The starting design was a nanobody modelled against a RelE/ParE family toxin from a type II toxin-antitoxin system of Roseivirga pacifica.

Target: MKVIWTDKAKSHVRDIYNFYSKKVSVSLAKRISLRITQKPKILTKQPQIGQKETLLREINPELRYLVEGNYKIIYLLTNTEIVIVSVFDTRQEPNKIKNF

Starting nanobody: EVQLLESGGGLVQPGGSLRLSCAASGRTFTLLRDAWFRQAPGKERELVSEIYVGLPPDYADSVKGRFTISRDNSKNTLYLQMNSLKPEDTAVYYCNAGYRYGGRTYNYWGQGTLVTVSS

Folding the sequences together gives this model.
């Protein structure tokens, strides 16, 4: 099953990279970003391994998430594909994440 | 093909309320995003509010606190509750939805519904 990244999810990873690149180092920014982008590869073999996302279930009951460090990686599971829709810092309230 | 049909527009006094609906019909695929846009005379179309799957609803600053976007999945219908309406809210309101099908995202637009806020 194929993993697809939405433009919004890519922008979330880019924002995380920019934050750490600016505040700490390019090396840390690269490492964190790689862990986030590599984590969903498990879904190609085990698409249902993520926990169901209960905060947004009224919007879409097929949302699930993976955890990588302090980040939730929220994905939509369909019959044919896995769509990464957002990357969210678990130390912040969900509604504080800026959306486009 | 997905078809979007807006309804609920009309004439209302300043301070009044309206509820817009957008019913989706036809072949429906996996919904990625719903949104309301508006276009006032002589202005560019602007985003009013959206629900992107996996994220909380988002609003343009000009409507925040006055408008509420919601969706009824059992009816395939998107809503916009508009309260405390101002003359500046006068526009044609459009429904927009993005669906995933065959590895692609397809975007559909409704025909629009007119909202007039006037004394």
């Amino acid at each position: 099953m194929k993993v697809i990244w939405t433009d919004k999810a890519k922008s979330h990873v880019r924002d995380i990279y920019n934050f750490y690149s600016k505040k700490v180092s390019v090396s840390l920014a690269k490492r964190i970003s790689l862990r986030i982008t590599q984590k969903p590869k498990i879904l190609t073999k085990q698409p249902q391994i993520g926990q169901k996302e209960t905060l947004l279930r009224e919007i879409n009951p097929e949302l699930r998430y993976l955890v990588e460090g302090n980040y939730k990686i929220i994905y939509l599971l369909t019959n044919t594909e896995i769509v990464i829709v957002s990357v969210f810092d678990t130390r912040q309230e969900p509604n504080k994440i800026k959306n486009f | 093909e997905v078809q979007l049909l807006e309804s609920g527009g009309g004439l209302v006094q300043p301070g009044g309320s309206l509820r817009l609906s957008c019913a989706a019909s036809g072949r429906t695929f996996t919904l990625l995003r719903d949104a309301w846009f508006r276009q006032a005379p002589g202005k560019e179309r602007e985003l009013v509010s959206e629900i992107y799957v996996g994220l909380p609803p988002d609003y343009a600053d000009s409507v925040k606190g006055r408008f509420t976007i919601s969706r009824d999945n059992s009816k395939n219908t998107l809503y916009l509750q508009m309260n405390s309406l101002k003359p500046e809210d006068t526009a044609v309101y459009y429904c927009n939805a993005g669906y995933r099908y065959g590895g692609r995202t397809y975007n559909y637009w409704g025909q629009g519904t007119l909202v007039t806020v006037s004394s």

Residues are numbered sequentially along each chain, without an antibody numbering scheme. All structures and changes in binding came from computation, not experiment.

CDR2 supplied most of the interface. Its Glu50 formed a salt bridge with the target's Lys8, while residues 52 to 55 lay against the target's Thr6, Lys8, His12, Asn60, Val85 and Ser86. In CDR1, Thr30 rested on the target's Leu76 and Thr78. Framework Asn73 hydrogen-bonded to the backbone of target Glu58, and Arg100 in CDR3 paired with target Glu81. Each new design carried substitutions in the parent, the best nanobody up to that point.

## Design 1: position 34

Changing Asp34 to Glu in CDR1 was predicted to be strongly beneficial. Aspartate had no steady contact, and the longer glutamate only grazed the target's Ile59. The gain may have been indirect, since the binder's Leu31 now packed on Ile59 and its Tyr52 hydrogen-bonded to target Thr6, although Leu55 left target Ser86. This design became the parent.

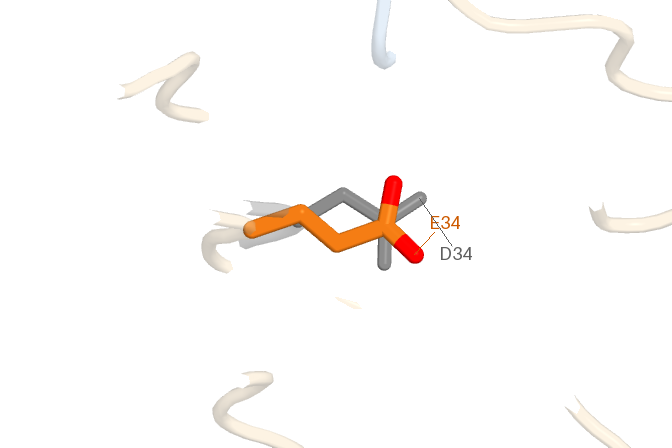
Asp34 to Glu, with no target residue near enough to draw; close-ups show old side chains in gray, new ones in orange and target residues in blue. The close-ups each come from a single predicted structure, whose polar contacts are dashed; the text counts only contacts that most of the models share.

## Design 2: position 31

Leu31 to Val was predicted to be neutral. The shorter side chain gave up the target's Ile59 and merely brushed its Asn60, while the binder's Thr30 lost target Leu76 and Thr78. These CDR1 contacts appeared dispensable, and the parent was kept.

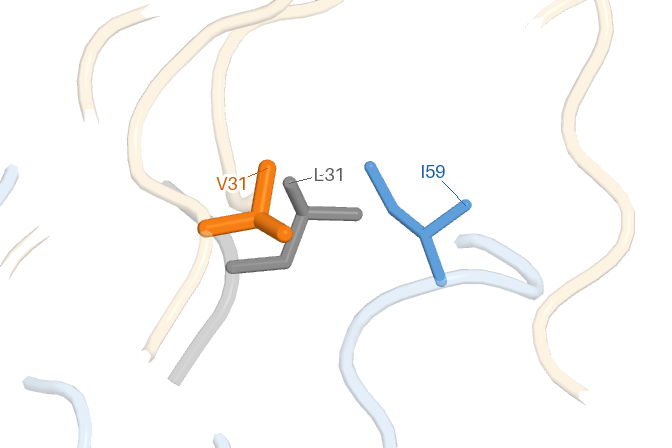
Leu31 to Val, with the target's Ile59.

## Design 3: positions 32, 33 and 52

Together, Leu32 to Ile, Arg33 to Leu and Tyr52 to Met were expected to hurt badly. No reliable complex emerged. The two CDR1 residues had made only glancing contacts, whereas Tyr52 had packed on the target's Thr6 and Lys8 and hydrogen-bonded to Thr6. Losing tyrosine was a plausible cause, but this design could not isolate it.

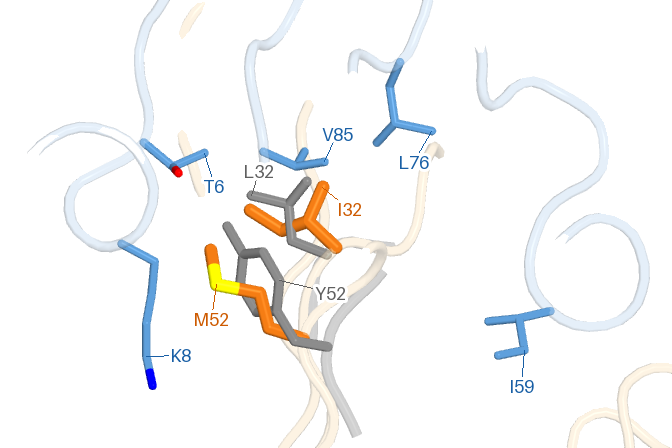
Tyr52 to Met and Leu32 to Ile, with the target's Thr6, Lys8, Ile59, Leu76 and Val85.

## Design 4: position 51

Ile51 to Leu in CDR2 was expected to help. Both isomers packed on the target's Glu58 and Ile59, and the binder actually lost contacts from Thr30 to target Thr78 and from Asn73 to target Glu58. The contacts did not explain the gain, though leucine's more distant branch point may have fitted this loop better. Leu51 was carried forward in the new parent.

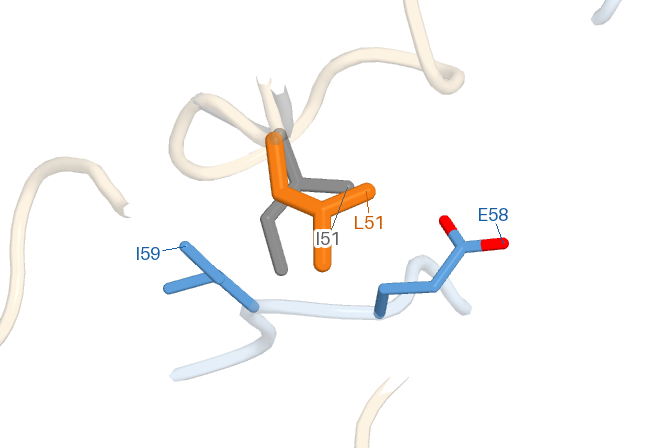
Ile51 to Leu, with the target's Glu58 and Ile59.

## Design 5: position 52

Replacing Tyr52 with Ser was predicted to be deleterious. Serine still touched the target's Lys8 but lost the hydrogen bond to its Thr6 and the packing on its Val85, presumably for lack of reach. The binder's Gly54 also traded its backbone hydrogen bond with target Ile59 for one to target Ser86.

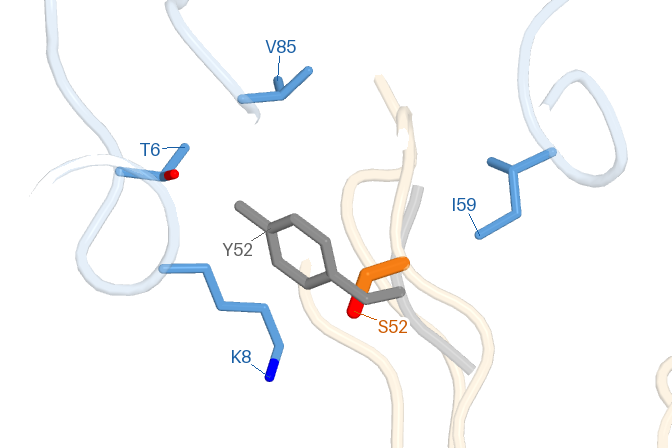
Tyr52 to Ser, with the target's Thr6, Lys8, Ile59 and Val85.

## Design 6: position 55

A large deleterious effect was predicted for Leu55 to Glu. Leucine had packed on the target's Lys8, and glutamate added a salt bridge to it and a hydrogen bond to target His12. However, the nanobody shifted, pulling its Leu31 and Leu51 off the target loop at Glu58 and Ile59. The new polar contacts apparently could not pay for that lost packing.

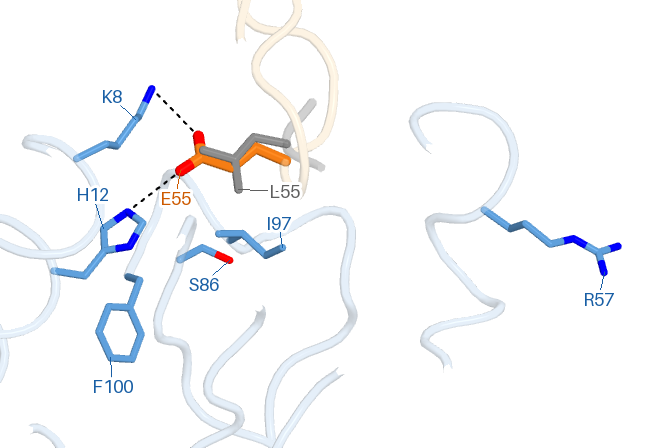
Leu55 to Glu, with target residues including Lys8 and His12.

## Design 7: position 100

Arg100 to His in CDR3 was expected to make little difference. The salt bridge to the target's Glu81 became a hydrogen bond, and the ring packed on the target's Ile4 and Val83. The binder's Gly103 backbone also bonded to Glu81. These gains may have offset the lost charge pair, and the parent retained arginine.

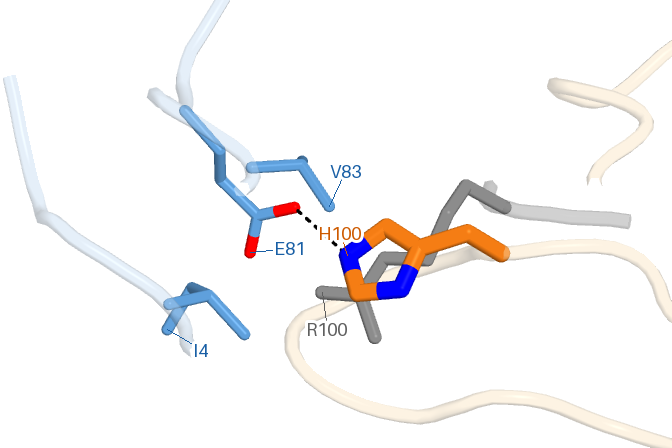
Arg100 to His, with the target's Ile4, Glu81 and Val83.

## Design 8: position 103

Gly103 to Ala was expected to hurt considerably. Glycine had only skimmed the target's Glu81, and alanine made no steady contact. Farther off, the binder's Thr30, Tyr52 and Val53 lost the target's Leu76, Val85 and Pro61, respectively. CDR3 may have needed a backbone shape that glycine adopts more easily.

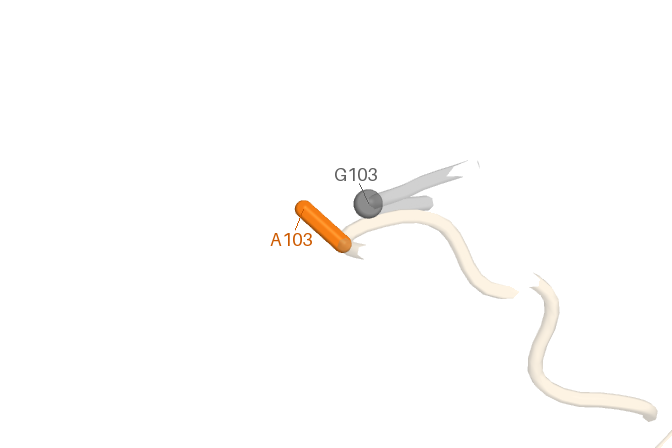
Gly103 to Ala, with the parent laid onto the new pose and no target residue near enough to draw.

## Design 9: position 52

Tyr52 to Val was predicted to be highly deleterious. The nanobody could not be placed with confidence. Valine has neither a hydroxyl nor a broad ring, so it probably could not replace tyrosine across the target's Thr6, Lys8 and Val85.

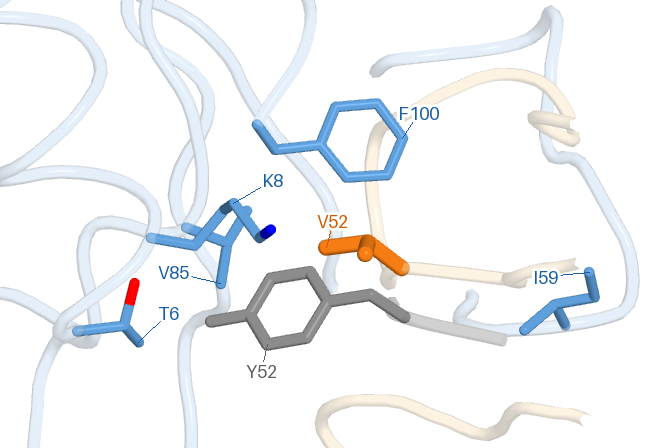
Tyr52 to Val, with target residues including Thr6, Lys8 and Val85.

## Design 10: position 56

Exchanging Pro56 for Ile was expected to hurt greatly. Proline had packed on the target's Arg57, whereas isoleucine met its Asn95. The binder's Val53, Gly54 and Pro57 lost their respective contacts with target Pro61, Ile59 and Glu58. Proline's rigidity may have held CDR2 in register with this loop.

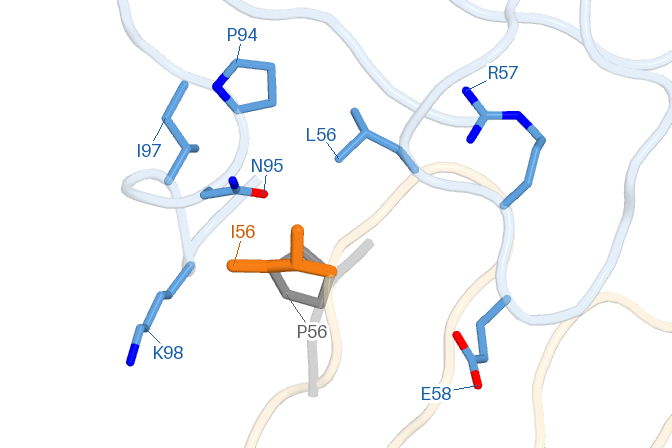
Pro56 to Ile, with target residues including Arg57, Glu58 and Asn95.

## Design 11: positions 53, 56 and 57

The combination of Val53 to Asp, Pro56 to Leu and Pro57 to Lys was predicted to be severely deleterious. It yielded no dependable binding pose. A charge replaced the valine that had nestled among the target's Ile59, Pro61, Leu63 and Val85, and both prolines facing target Arg57 and Glu58 were gone. Any of these could have contributed.

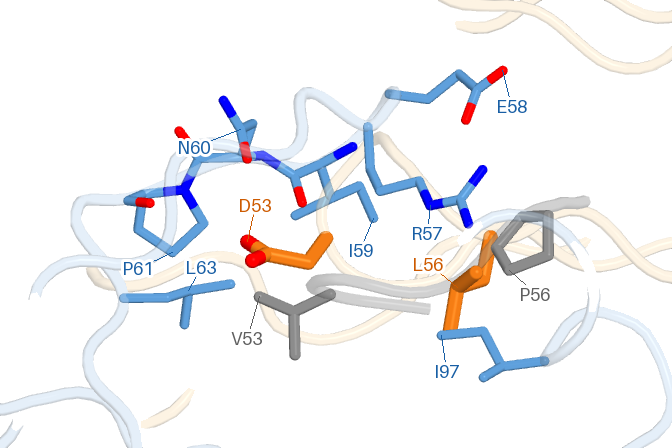
Val53 to Asp and Pro56 to Leu, laid onto the parent's pose, with target residues including Arg57, Ile59, Pro61 and Leu63.

## Design 12: positions 31, 33 and 55

Leu31 to Ile, Arg33 to Lys and Leu55 to Gly were jointly expected to hurt. Neither new CDR1 residue kept contact with the target's Ile59, and glycine left target Lys8, only brushing target Leu56. The binder's Gly54 also lost its backbone bond to Ile59. The damage could not be assigned to one substitution.

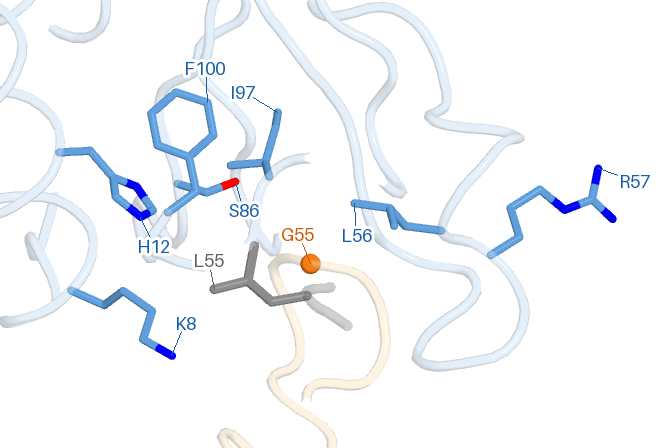
Leu55 to Gly, with target residues including Lys8 and Leu56.

## Design 13: positions 33, 34 and 52

Combining Arg33 to Lys, Glu34 to Leu and Tyr52 to Ile was predicted to be very deleterious. Both CDR1 positions lost their faint contact with the target's Ile59. Isoleucine kept target Lys8 but not Thr6 or Val85, and the binder's Glu50 no longer paired with Lys8. This resembled earlier tyrosine losses, though removing Glu34 may also have mattered.

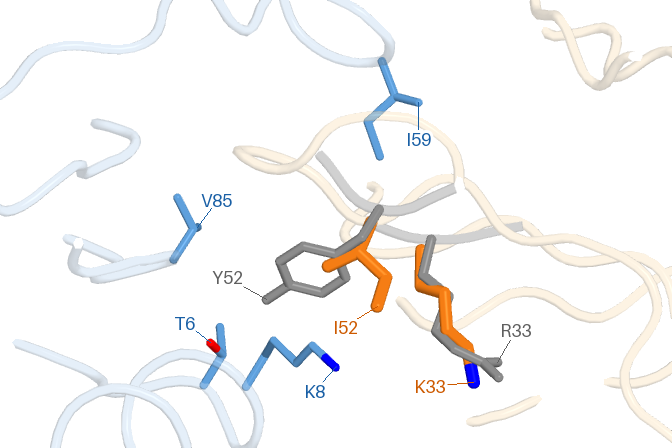
Tyr52 to Ile and Arg33 to Lys, with the target's Thr6, Lys8, Ile59 and Val85.

## Design 14: position 53

Trimming Val53 to Ala was expected to hurt substantially. Valine had packed against the target's Ile59, Pro61, Leu63 and Val85, a hydrophobic patch that alanine scarcely reached. The binder's neighboring Tyr52, Gly54 and Pro56 lost contacts too, suggesting that filling this patch anchored CDR2.

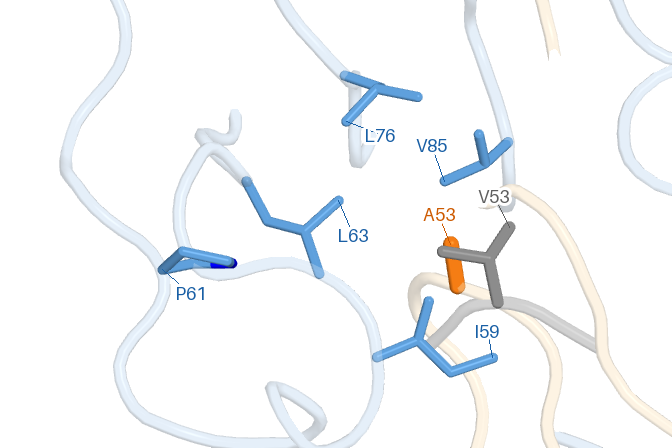
Val53 to Ala, with the target's Ile59, Pro61, Leu63, Leu76 and Val85.

## Design 15: positions 32, 58 and 103

A design with Leu32 to Val, Asp58 to Leu and Gly103 to Arg was predicted to be strongly deleterious. Its placement on the target was uncertain. The original residues had touched the target lightly or not steadily at all, so lost contacts explained little. The earlier alanine result made Gly103 a suspect, without clearing the others.

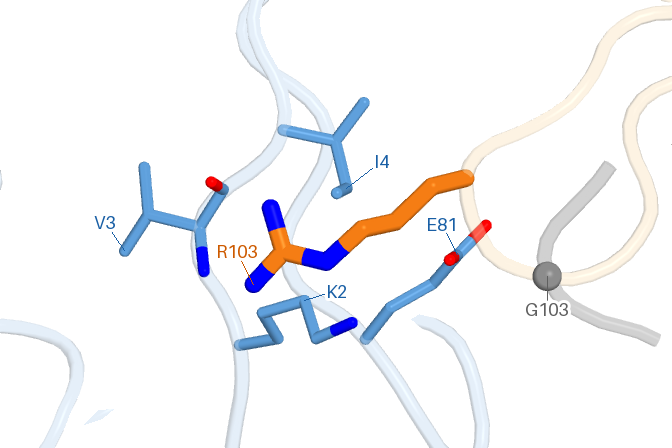
Gly103 to Arg, laid onto the parent's pose, with the target's Lys2, Val3, Ile4 and Glu81.

## Design 16: position 58

On its own, Asp58 to Ser was predicted to be neutral. Aspartate had no steady partner, and serine's new packing on the target's Phe100 brought no evident benefit. The charge seemed unnecessary here, and the parent stayed unchanged.

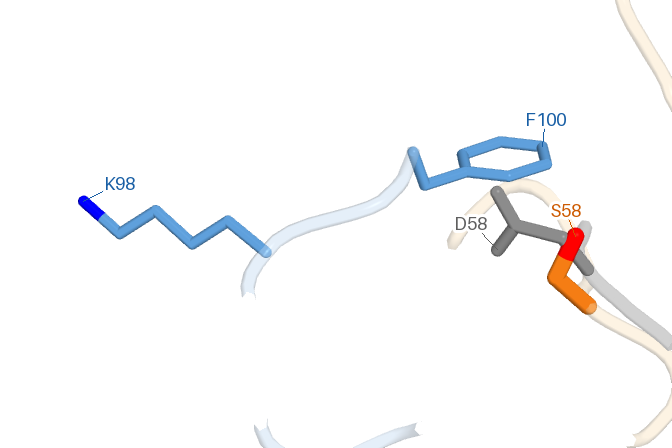
Asp58 to Ser, with the target's Lys98 and Phe100.

## Design 17: position 52

Tyr52 to Leu was expected to hurt severely. Again, no trustworthy pose was found. Leucine offered more bulk than valine but could not hydrogen-bond to the target's Thr6, and greasy bulk alone appeared insufficient beside target Lys8 and Val85.

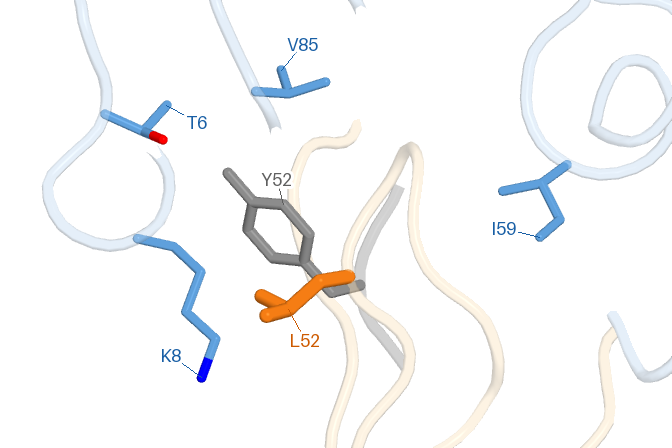
Tyr52 to Leu, with the target's Thr6, Lys8, Ile59 and Val85.

## Design 18: positions 31, 55 and 98

Leu31 to Val, Leu55 to Asp and Gly98 to Leu were together predicted to be beneficial. Val31 kept the packing on the target's Ile59, and Asp55 replaced packing on target Lys8 with a salt bridge. Position 98 in CDR3 still had no steady contact. The binder's Leu32, Gly54 and Arg71 gained contacts with target Thr6, Arg57 and Ile59, respectively.

Being shorter than glutamate, aspartate may have paired with Lys8 without displacing the nanobody, but it was never tested alone. All three substitutions passed into the new parent.

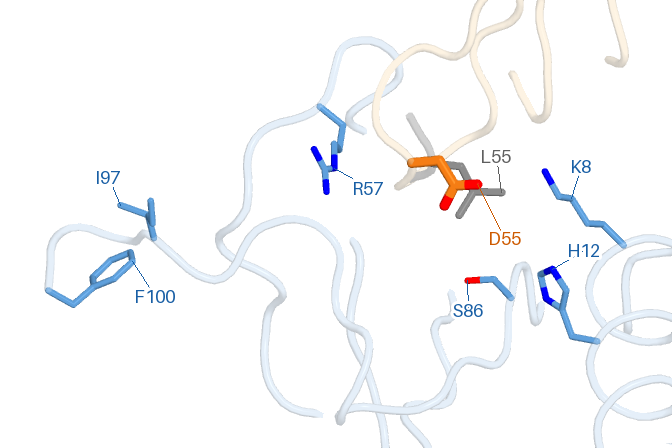
Leu55 to Asp, with target residues including Lys8, His12 and Arg57.

## Design 19: position 52

Tyr52 to Pro was expected to hurt markedly. In this parent, tyrosine had hydrogen-bonded to the target's Thr6 and Val85 backbone and packed on its Lys8 and Val85. Proline kept only the Lys8 contact. The nanobody moved, and its Thr30, Val31 and Leu51 lost packing, consistent with tyrosine helping to set the orientation.

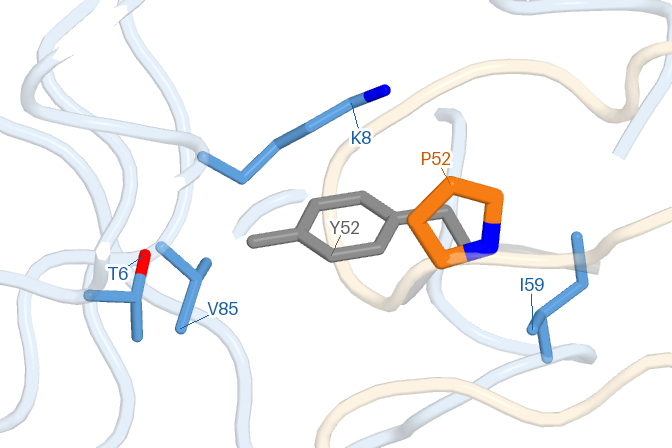
Tyr52 to Pro, with the target's Thr6, Lys8, Ile59 and Val85.

## The best design and its lessons

Design 18 was the best overall, with a confidently modelled interface and much better predicted binding than the start. It carried Leu31 to Val, Asp34 to Glu, Ile51 to Leu, Leu55 to Asp and Gly98 to Leu.

Final nanobody: EVQLLESGGGLVQPGGSLRLSCAASGRTFTVLREAWFRQAPGKERELVSELYVGDPPDYADSVKGRFTISRDNSKNTLYLQMNSLKPEDTAVYYCNALYRYGGRTYNYWGQGTLVTVSS

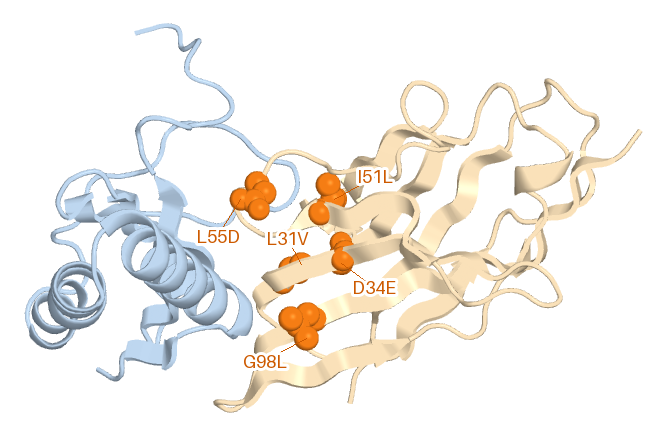
The final complex, with the target in pale blue, the nanobody in pale orange and substituted side chains as orange spheres.

The predictions favored an interface centered on CDR2. Binder position 52 needed tyrosine's reach and hydrogen bonding across the target's Thr6, Lys8 and Val85, and position 53 needed a hydrophobic side chain larger than alanine for the patch around target Ile59 and Leu63. Leu51, the Gly54 backbone, Pro56 and Pro57 held the target loop from Arg57 to Ile59, supported by framework Arg71 and Asn73.

Around this core, the predictions preferred glutamate at binder position 34 and accepted leucine or valine at 31, aspartate or serine at 58, and arginine or histidine at 100 beside target Glu81. Aspartate at 55 suited target Lys8, at least alongside Val31 and Leu98. They disfavored replacing the binder's Tyr52, Pro56 or Gly103, shrinking Val53, and placing glutamate at 55, where the added salt bridge came with lost packing on the target loop.